A nanobody against a cassava HMA domain protein

The target is a protein from cassava (Manihot esculenta) containing a heavy-metal-associated (HMA) domain. The site considered here spans one face of a helix, a short loop and the neighbouring strands, and it offers a mixture of small, polar and aliphatic side chains.

Target sequence: MTKKKMVIKVFMNGNSKTRSKALQIAVTTNGVQSAALGEKDKDQLEVVGEGVDAVKLIASLRKKLAKWPCLTYILPKTQVHAELLNMKDVEEKK

The binder is a nanobody, a single antibody domain with three recognition loops (CDR1, CDR2 and CDR3) on a supporting framework.

Starting sequence: EVQLLESGGGLVQPGGSLRLSCAASGRTSNIYAMAWFRQAPGKERELVSEIFYDGATAYADSVKGRFTISRDNSKNTLYLQMNSLKPEDTAVYYCNAIQYGDDYWRPYWGQGTLVTVSS

This is the structural model for those sequences.
Amino acid sequence: MTKKKMVIKVFMNGNSKTRSKALQIAVTTNGVQSAALGEKDKDQLEVVGEGVDAVKLIASLRKKLAKWPCLTYILPKTQVHAELLNMKDVEEKK
Amino acid sequence: EVQLLESGGGLVQPGGSLRLSCAASGRTSNIYAMAWFRQAPGKERELVSEIFYDGATAYADSVKGRFTISRDNSKNTLYLQMNSLKPEDTAVYYCNAIQYGDDYWRPYWGQGTLVTVSS
Repeated sequence: MTKKKMVIKVFMNGNSKTRSKALQIAVTTNGVQSAALGEKDKDQLEVVGEGVDAVKLIASLRKKLAKWPCLTYILPKTQVHAELLNMKDVEEKK
Repeated sequence: EVQLLESGGGLVQPGGSLRLSCAASGRTSNIYAMAWFRQAPGKERELVSEIFYDGATAYADSVKGRFTISRDNSKNTLYLQMNSLKPEDTAVYYCNAIQYGDDYWRPYWGQGTLVTVSS
């Protein structure tokens, strides 16, 4: 298994609860071993894991962040934008 | 490091009840949330219920009104009371804990306990 680091841009509009939810979604995604906010850009998620399906992770972020805690909005324009910025292999020790 | 040990799974008839337990041990400080997930054969693992550090709870739509999550902080134990069980609830149930740190959040998972709902 190859360990990978992904950097995902997620527009969270400075909301600390949204940031916590994004981290929660990331770390509970299959294969994820850890996640953090970007040091300089808190609208970035740094996700490390093995066998992580990046497409499913991004889809989960888009879907779950749009609903939580935004269910009070009935507007169809409530959208959470998430996109993969970078994915790199992390060197694995034997 | 957090170790999670589930118990309470088994075979039950439709309409029956079960209570799952998850004992947490090790370095259990800084837990953001604990949760129950389940995975049925051939399906992706899905969130069933979660409880946050402040006591707030959330449930999947499919279990609302039937399942109740709770935590006994004095025993570091998470519970899931499952009532009105349906065959669709058949799955391996996993305990999850999310530990936050200065920079990195990390998940911990139990080994799972099997729940079978069958006539």

Residues are numbered sequentially along each chain, without an antibody numbering scheme. Every structure, and every gain, loss or tie in binding, is a computational estimate rather than a measurement.

At the start, the binder's CDR1 and CDR2 meet the target helix around S20, K21 and Q24, while CDR3 reaches from that helix to the strand at Q33 to A36. Framework residues touch the target's T28 and K56. Each trial alters the running best, initially this starting design, and its swaps are carried forward only if the variant ranks higher. All swaps are in the binder.

Trial 1. Y32F and Y104F each remove a tyrosine hydroxyl. Y32, in CDR1, rests against the target's S20 and Q24, and Y104, in CDR3, against its A36. Relative to the running best, the pair makes the nanobody a much poorer predicted binder. The model finds no dependable arrangement of the complex. Either hydroxyl may matter, but the starting contacts do not show why.

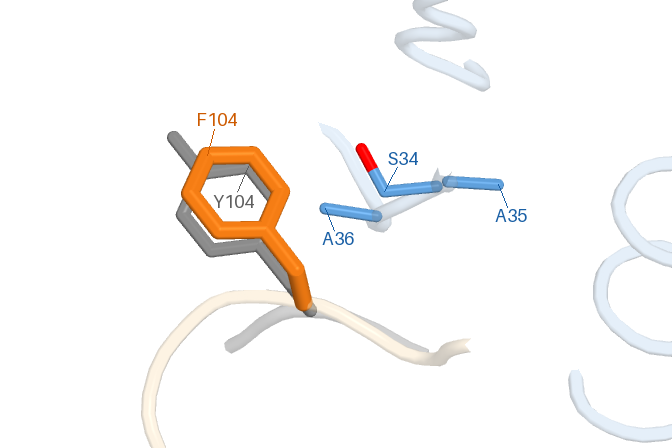
Y104F beside the target's S34, A35 and A36, with the old side chain gray, the new one orange and target residues blue. These views use one predicted model apiece and draw its polar contacts as dashes; the text follows the consensus of the predictions, so the two can differ.

Trial 2. F52Y, D103S and P107I are made together. F52, in CDR2, contacts the target's Q24 and W68. In CDR3, D103 grazes target residues A35 to L37, and P107 sits against V27 and Q33. With these swaps, the nanobody is predicted to bind far more loosely. No reliable placement emerges. Losing proline's backbone constraint could unsettle the loop, though any of the swaps may be responsible.

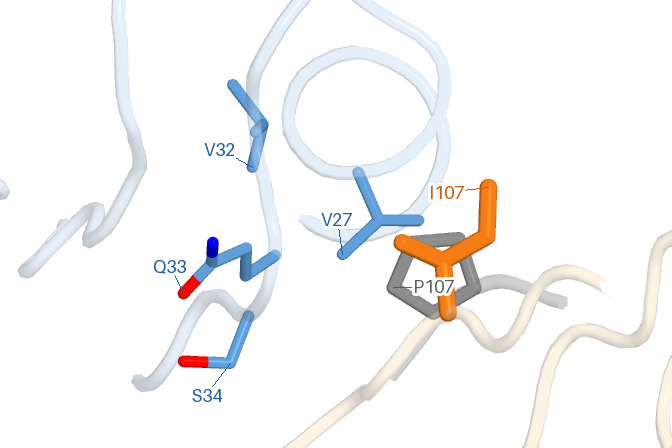
P107I with the target's V27, V32, Q33 and S34.

Trial 3. I98K changes a CDR3 isoleucine that lies on the target helix against Q24, V27 and T28. The variant's computed affinity is far lower than that of the running best. Its position on the target is uncertain. The likely reason is that a compact hydrophobic group suits the methyl groups of V27 and T28, whereas lysine brings a charge with no acidic partner in this patch.

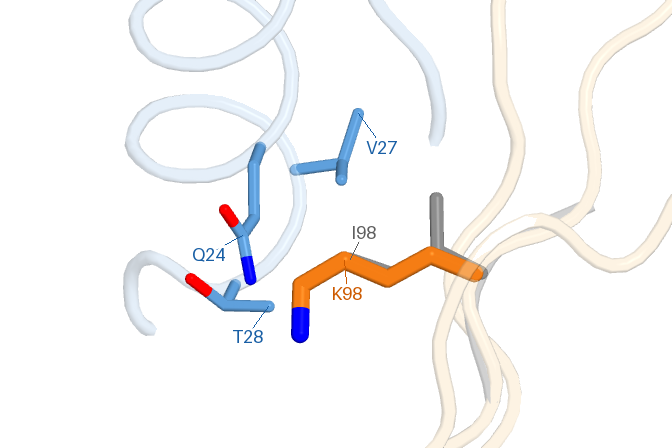
I98K, overlaid on the earlier design's pose, near the target's Q24, V27 and T28.

Trial 4. Y32R, E50S and N96D span all three loops. Y32 touches the target's S20 and Q24, E50 forms a salt bridge to its K21 and a hydrogen bond to Q24, and N96 just reaches T28. The combination yields a much poorer predicted binder, with no well-defined complex. Serine is too short and uncharged to reproduce the bonds of E50, which is one plausible cost among several.

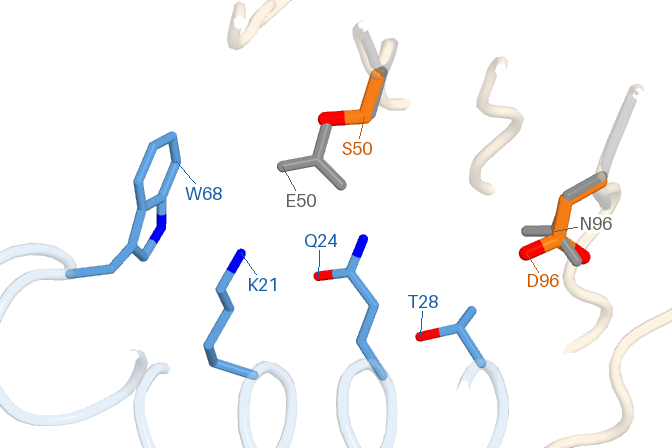
E50S and N96D, overlaid on the earlier design's pose, with the target's K21, Q24, T28 and W68.

Trial 5. F52N and R106Q introduce amides. F52 lies against the target's Q24 and W68, and R106, in CDR3, against its S34. This variant is predicted to bind more loosely than the running best. N52 only brushes Q24, and Q106 lightly touches V27, Q33 and S34. The binder's Y104 gains contact with S34, but that apparently cannot make up for the thinner packing at the swapped positions.

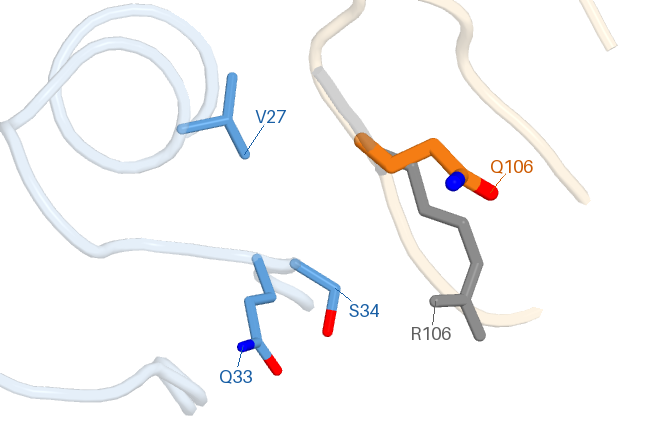
R106Q beside the target's V27, Q33 and S34.

Trial 6. A58M alters a CDR2 residue with no lasting target contact, and P107R replaces the proline against the target's V27 and Q33. Computed affinity is lower than that of the running best. M58 stays out of contact, and the nanobody shifts. R107 hydrogen-bonds to the backbone of V27 and pairs its own backbone with that of Q33, while the binder's Y32 and D103 gain bonds to the target's Q24 and L37. However, Y32 leaves the target's S20, framework F37 leaves T28, and framework E44 loses its salt bridge to K56. The new bonds seem not to repay the displacement.

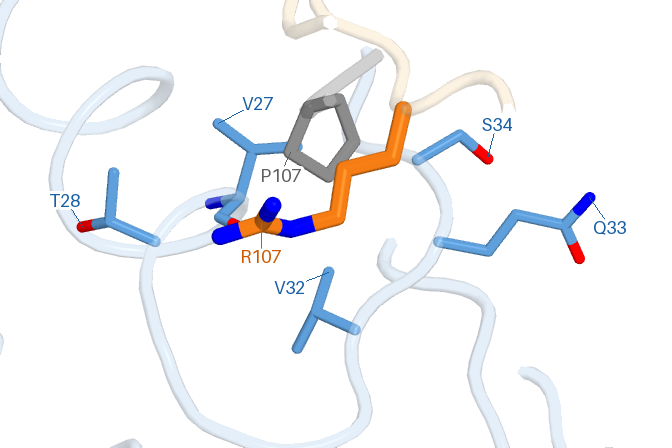
P107R among the target's V27, T28, V32, Q33 and S34.

Trial 7. R106Y and P107H put aromatic rings at adjacent CDR3 positions, where arginine touches the target's S34 and proline its V27 and Q33. Relative to the running best, the result is a much poorer predicted binder. The modelling settles on no trustworthy complex. Histidine may fit badly in the space that proline fills, although the swaps are not separated here.

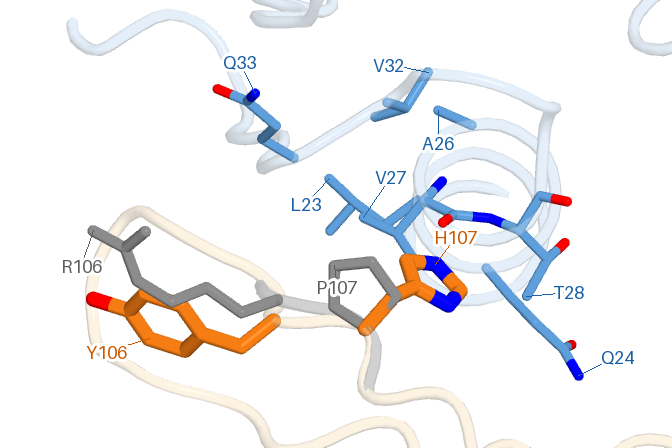
R106Y and P107H, overlaid on the earlier design's pose, near the target's V27, T28, V32 and Q33.

Trial 8. F52Q and W105N exchange rings for amides. F52 meets the target's Q24 and W68. W105, in CDR3, covers the target's S20 and L23, and its backbone hydrogen-bonds to that of A35. The variant is expected to bind far more loosely, and it has no secure placement. Asparagine could still make the backbone bond, so the missing ring surface is a more likely cause, at either position or both.

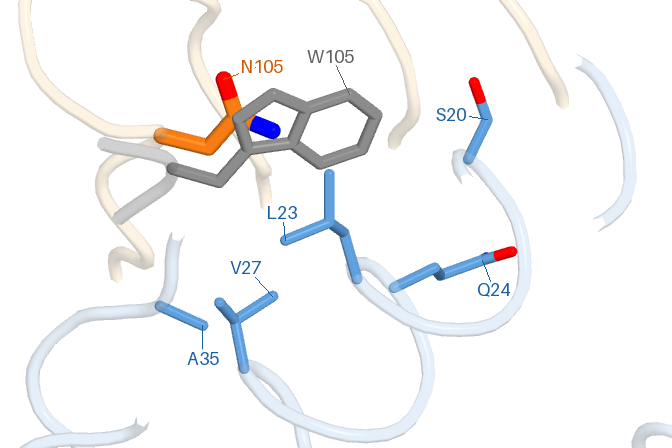
W105N, overlaid on the earlier design's pose, with the target's S20, L23, Q24 and A35.

Trial 9. A33Q joins R106Y and P107H. The binder's A33, in CDR1, skims the target's Q24, while R106 contacts S34 and P107 contacts V27 and Q33. Predicted affinity is far below that of the running best, and the complex is unresolved. The added glutamine does not rescue the pair from trial 7, and its own effect cannot be read.

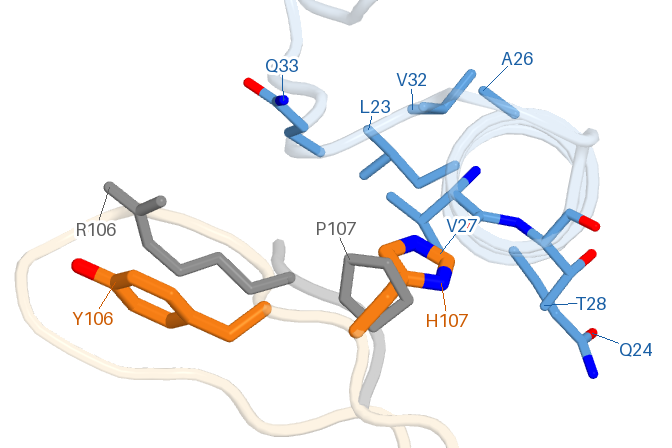
R106Y and P107H, overlaid on the earlier design's pose, beside the target's L23, V27, T28 and Q33.

Trial 10. I98H and Y104R change CDR3 where it meets the target helix (Q24, V27 and T28) and strand (A36), respectively. Together they make the nanobody a much poorer predicted binder. No convincing arrangement is found. Both swaps put more polar groups against partly hydrophobic surfaces, and either might be costly.

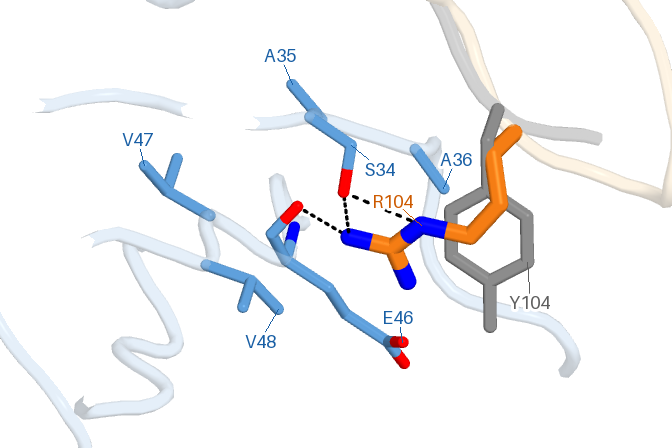
Y104R near the target's S34, A35, A36, E46 and V48.

Trial 11. Y104W enlarges the CDR3 ring that rests on the target's A36. With this swap, the nanobody is predicted to bind more tightly than the running best. W104 spreads over S34, A35 and A36 and reaches E46 and V48 on the neighbouring strand. The small target side chains probably leave a shallow platform that the broad indole ring covers more fully than tyrosine does. This variant becomes the running best.

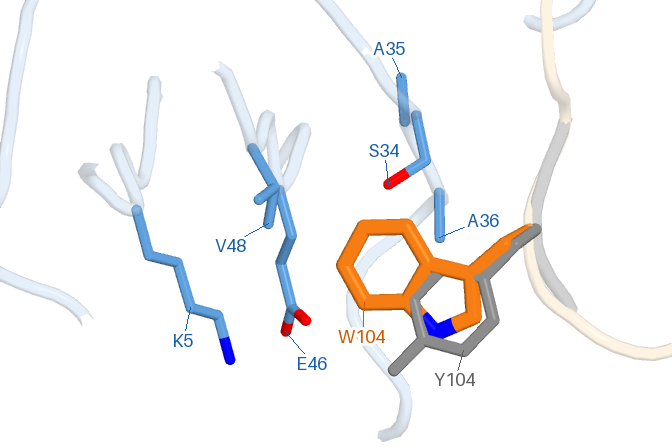
Y104W with the target's S34, A35, A36, E46 and V48.

Trial 12. N96H, W104Y and P107M all fall in CDR3. N96 grazes the target's T28, W104 covers the strand platform, and P107 adjoins V27 and Q33. Computed affinity is far lower than that of the running best, with no dependable model of the complex. Returning to tyrosine presumably gives up the gain of trial 11, and the other swaps may add to the loss.

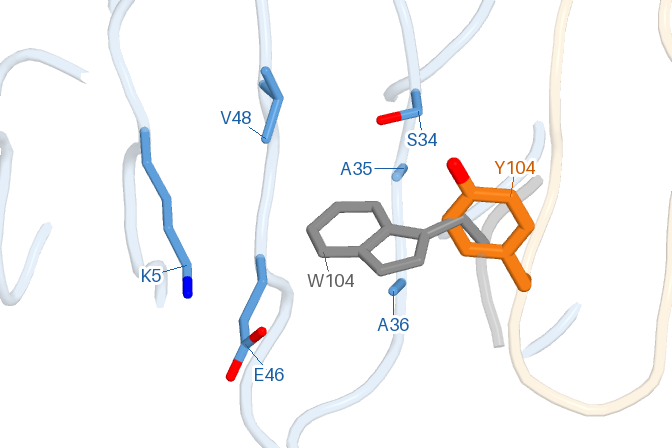
W104Y with the target's S34, A35, A36, E46 and V48.

Trial 13. F52Y and R106Y each install a tyrosine. In the running best, F52 only brushes the target's Q24, and R106 lies against its S34. The pair makes the nanobody a better predicted binder. Y52 presses against Q24 and hydrogen-bonds to it, while Y106 keeps the S34 contact. The new bond may help, though neither swap is isolated. Both appeared in earlier losing variants that also replaced P107, which casts suspicion on the proline swaps, although those variants also lacked W104. Both tyrosines are carried forward.

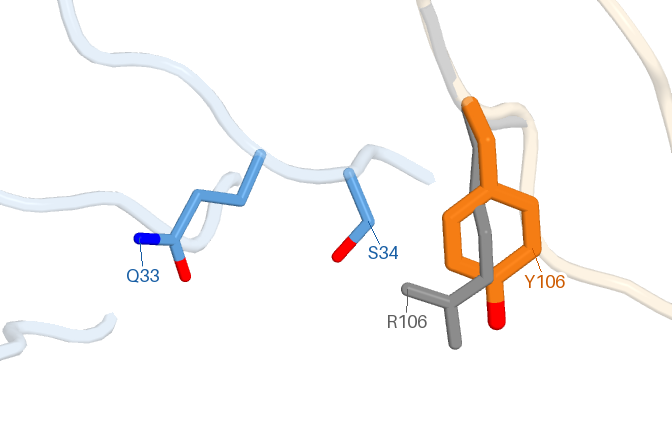
R106Y beside the target's Q33 and S34.

Trial 14. E50F replaces the CDR2 glutamate bonded to the target's K21 and Q24, and I98L reshapes the side chain against its Q24, V27 and T28. The variant is predicted to bind far more loosely. F50 meets the target's W68, and L98 keeps the isoleucine's partners. Elsewhere, the binder's A58 and W105 gain contact with the target's P69 and Q24, respectively, while Y32 leaves S20. Losing the salt bridge and hydrogen bond of E50 is the most visible cost, but leucine's different shape could also count.

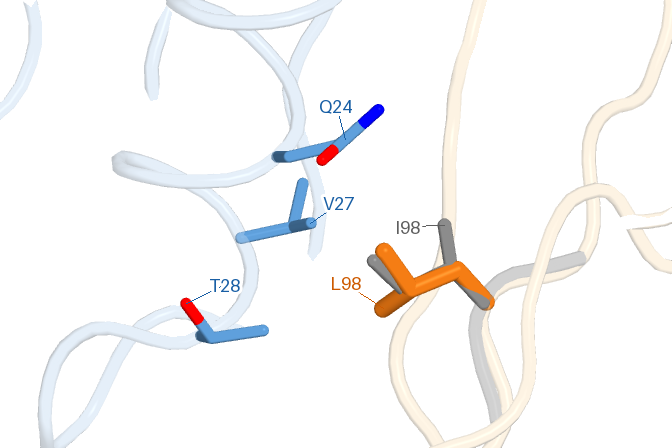
I98L against the target's Q24, V27 and T28.

Trial 15. N96Q, Y100V and D103G are all CDR3 swaps. N96 just reaches the target's T28, Y100 has no lasting contact, and D103 skims A35 and A36. Computed affinity is higher than that of the running best. Q96, longer by one methylene, hydrogen-bonds to T28. V100 stays clear of the target, and G103 remains peripheral. The binder's W105 gains contact with the target's Q24, while Y32 eases away from S20, Y52 from Q24 and I98 from T28. The new bond or an altered loop shape could explain the gain, and all three swaps are kept.

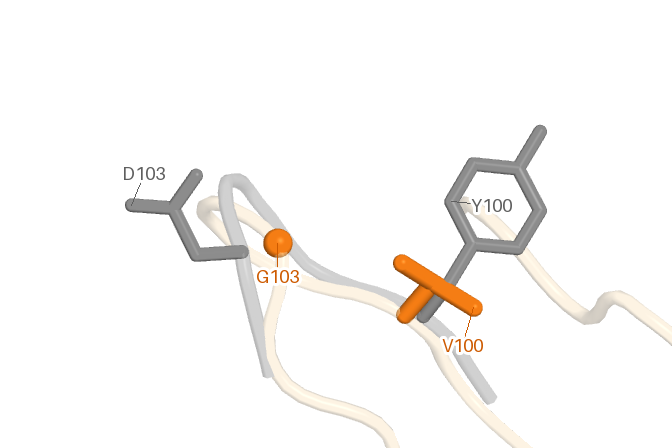
D103G and Y100V, with no target residue close enough to be drawn.

Trial 16. Y32K replaces the CDR1 tyrosine, which by now only grazes the target's S20. Relative to the running best, it makes the nanobody a much poorer predicted binder. K32 has no steady target contact, and the binder's W104 regains contact with the target's E46. These small changes do not explain so large a loss. The tyrosine may support the binder's own loops, or a positive charge may be unwelcome near this lysine-rich target.

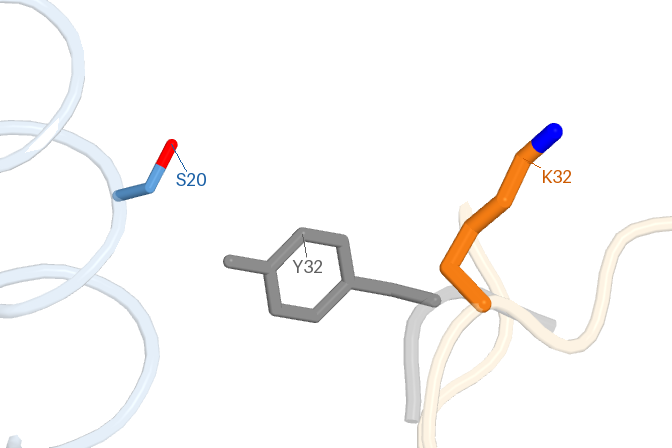
Y32K near the target's S20.

Trial 17. Q96Y and I98S alter the CDR3 residues facing the helix, where Q96 hydrogen-bonds to the target's T28 and I98 lies against its Q24 and V27. The variant is expected to bind far more loosely. Both new residues hydrogen-bond to Q24, and Y96 also leans on Q24 and T28. The bond to T28 and the isoleucine's cover of V27 are gone, however, and extra bonds to Q24 appear to be a poor substitute.

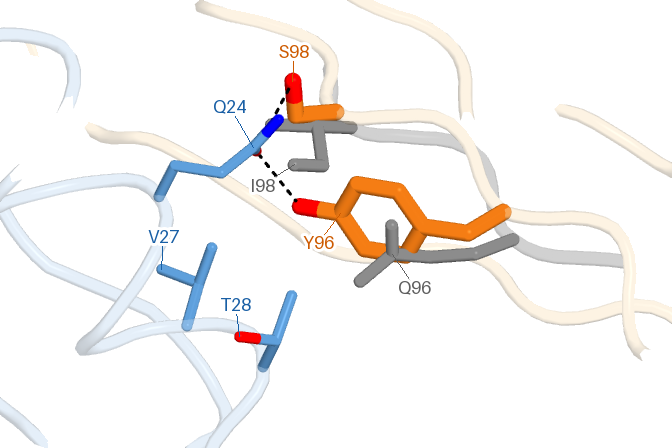
Q96Y and I98S with the target's Q24, V27 and T28.

Trial 18. Y52F, I98W and G103R are combined. Y52 lightly touches the target's Q24, I98 sits against Q24 and V27, and G103 skims A35 and A36. Predicted affinity is far below that of the running best, and no reliable placement is obtained. Tryptophan may crowd the helix, or arginine may restrict the loop, but neither these effects nor that of the lost hydroxyl can be separated.

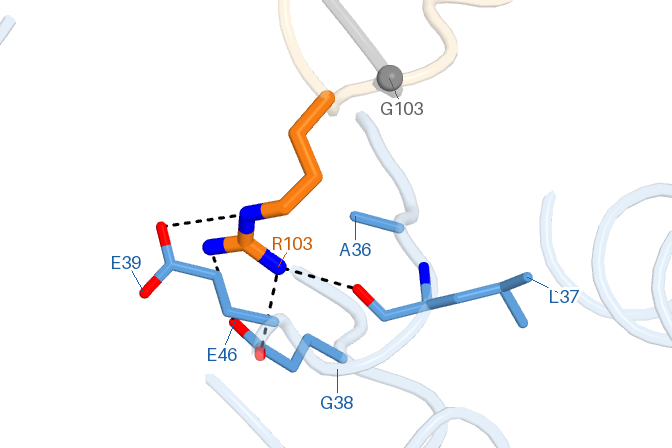
G103R near the target's A36, L37, G38, E39 and E46.

Trial 19. W104L, W105N and P107G shrink side chains along CDR3. W104 covers the target's S34 to A36 and V48. W105 lies on its S20, L23 and Q24 and shares a backbone bond with A35, and P107 meets V27 and Q33. The swaps give a much poorer predicted binder, with no well-defined complex. Removing both indoles and the proline probably costs contact surface and loop rigidity together.

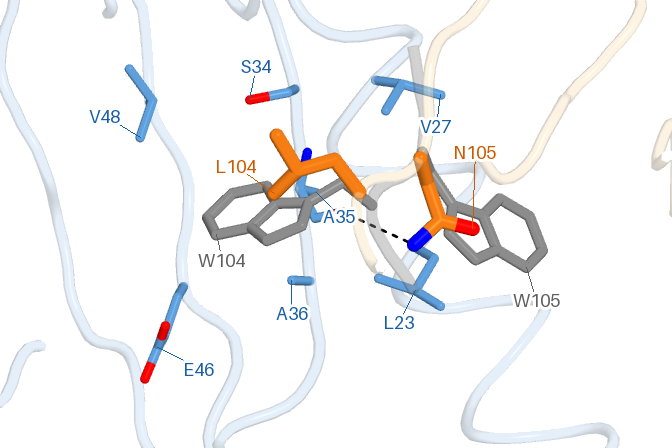
W104L and W105N among the target's L23, V27, S34, A35, A36 and V48.

The best design overall is that of trial 15, which ranks far above the start in the predictions and has a confidently modelled interface. It carries F52Y, N96Q, Y100V, D103G, Y104W and R106Y.

Final sequence: EVQLLESGGGLVQPGGSLRLSCAASGRTSNIYAMAWFRQAPGKERELVSEIYYDGATAYADSVKGRFTISRDNSKNTLYLQMNSLKPEDTAVYYCQAIQVGDGWWYPYWGQGTLVTVSS

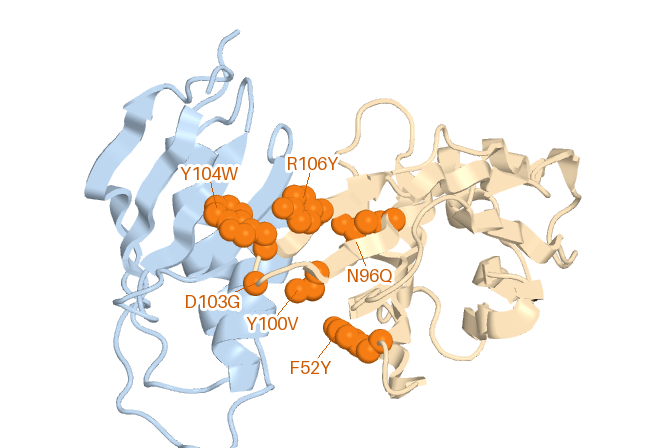
The whole final complex, with the target pale blue, the binder pale orange and the side chains that differ from the start as orange spheres.

For this target, the predictions favor a CDR3 that bridges helix and strands with broad, uncharged side chains. Tryptophan at binder position 104 covers the target's S34 to A36 and V48, and it is the only swap shown to help on its own. W105 covers the target's S20, L23 and Q24 while bonding to the backbone of A35, and Y106 rests on S34. The compact, hydrophobic I98 and P107 both meet the target's V27, and framework F37 and W109 lie against its T28. Polar groups are favored where they reach a partner, as the binder's E50 does with the target's Q24 and Q96 with T28.

The predictions argue against lysine at binder position 98, and also at 32, despite that residue's slight contact. Every variant that replaces E50, I98, W105 or P107 fares worse, though most carry other swaps that may share the blame. They also caution against shrinking the ring at 104, and against gaining hydrogen bonds at the expense of existing packing.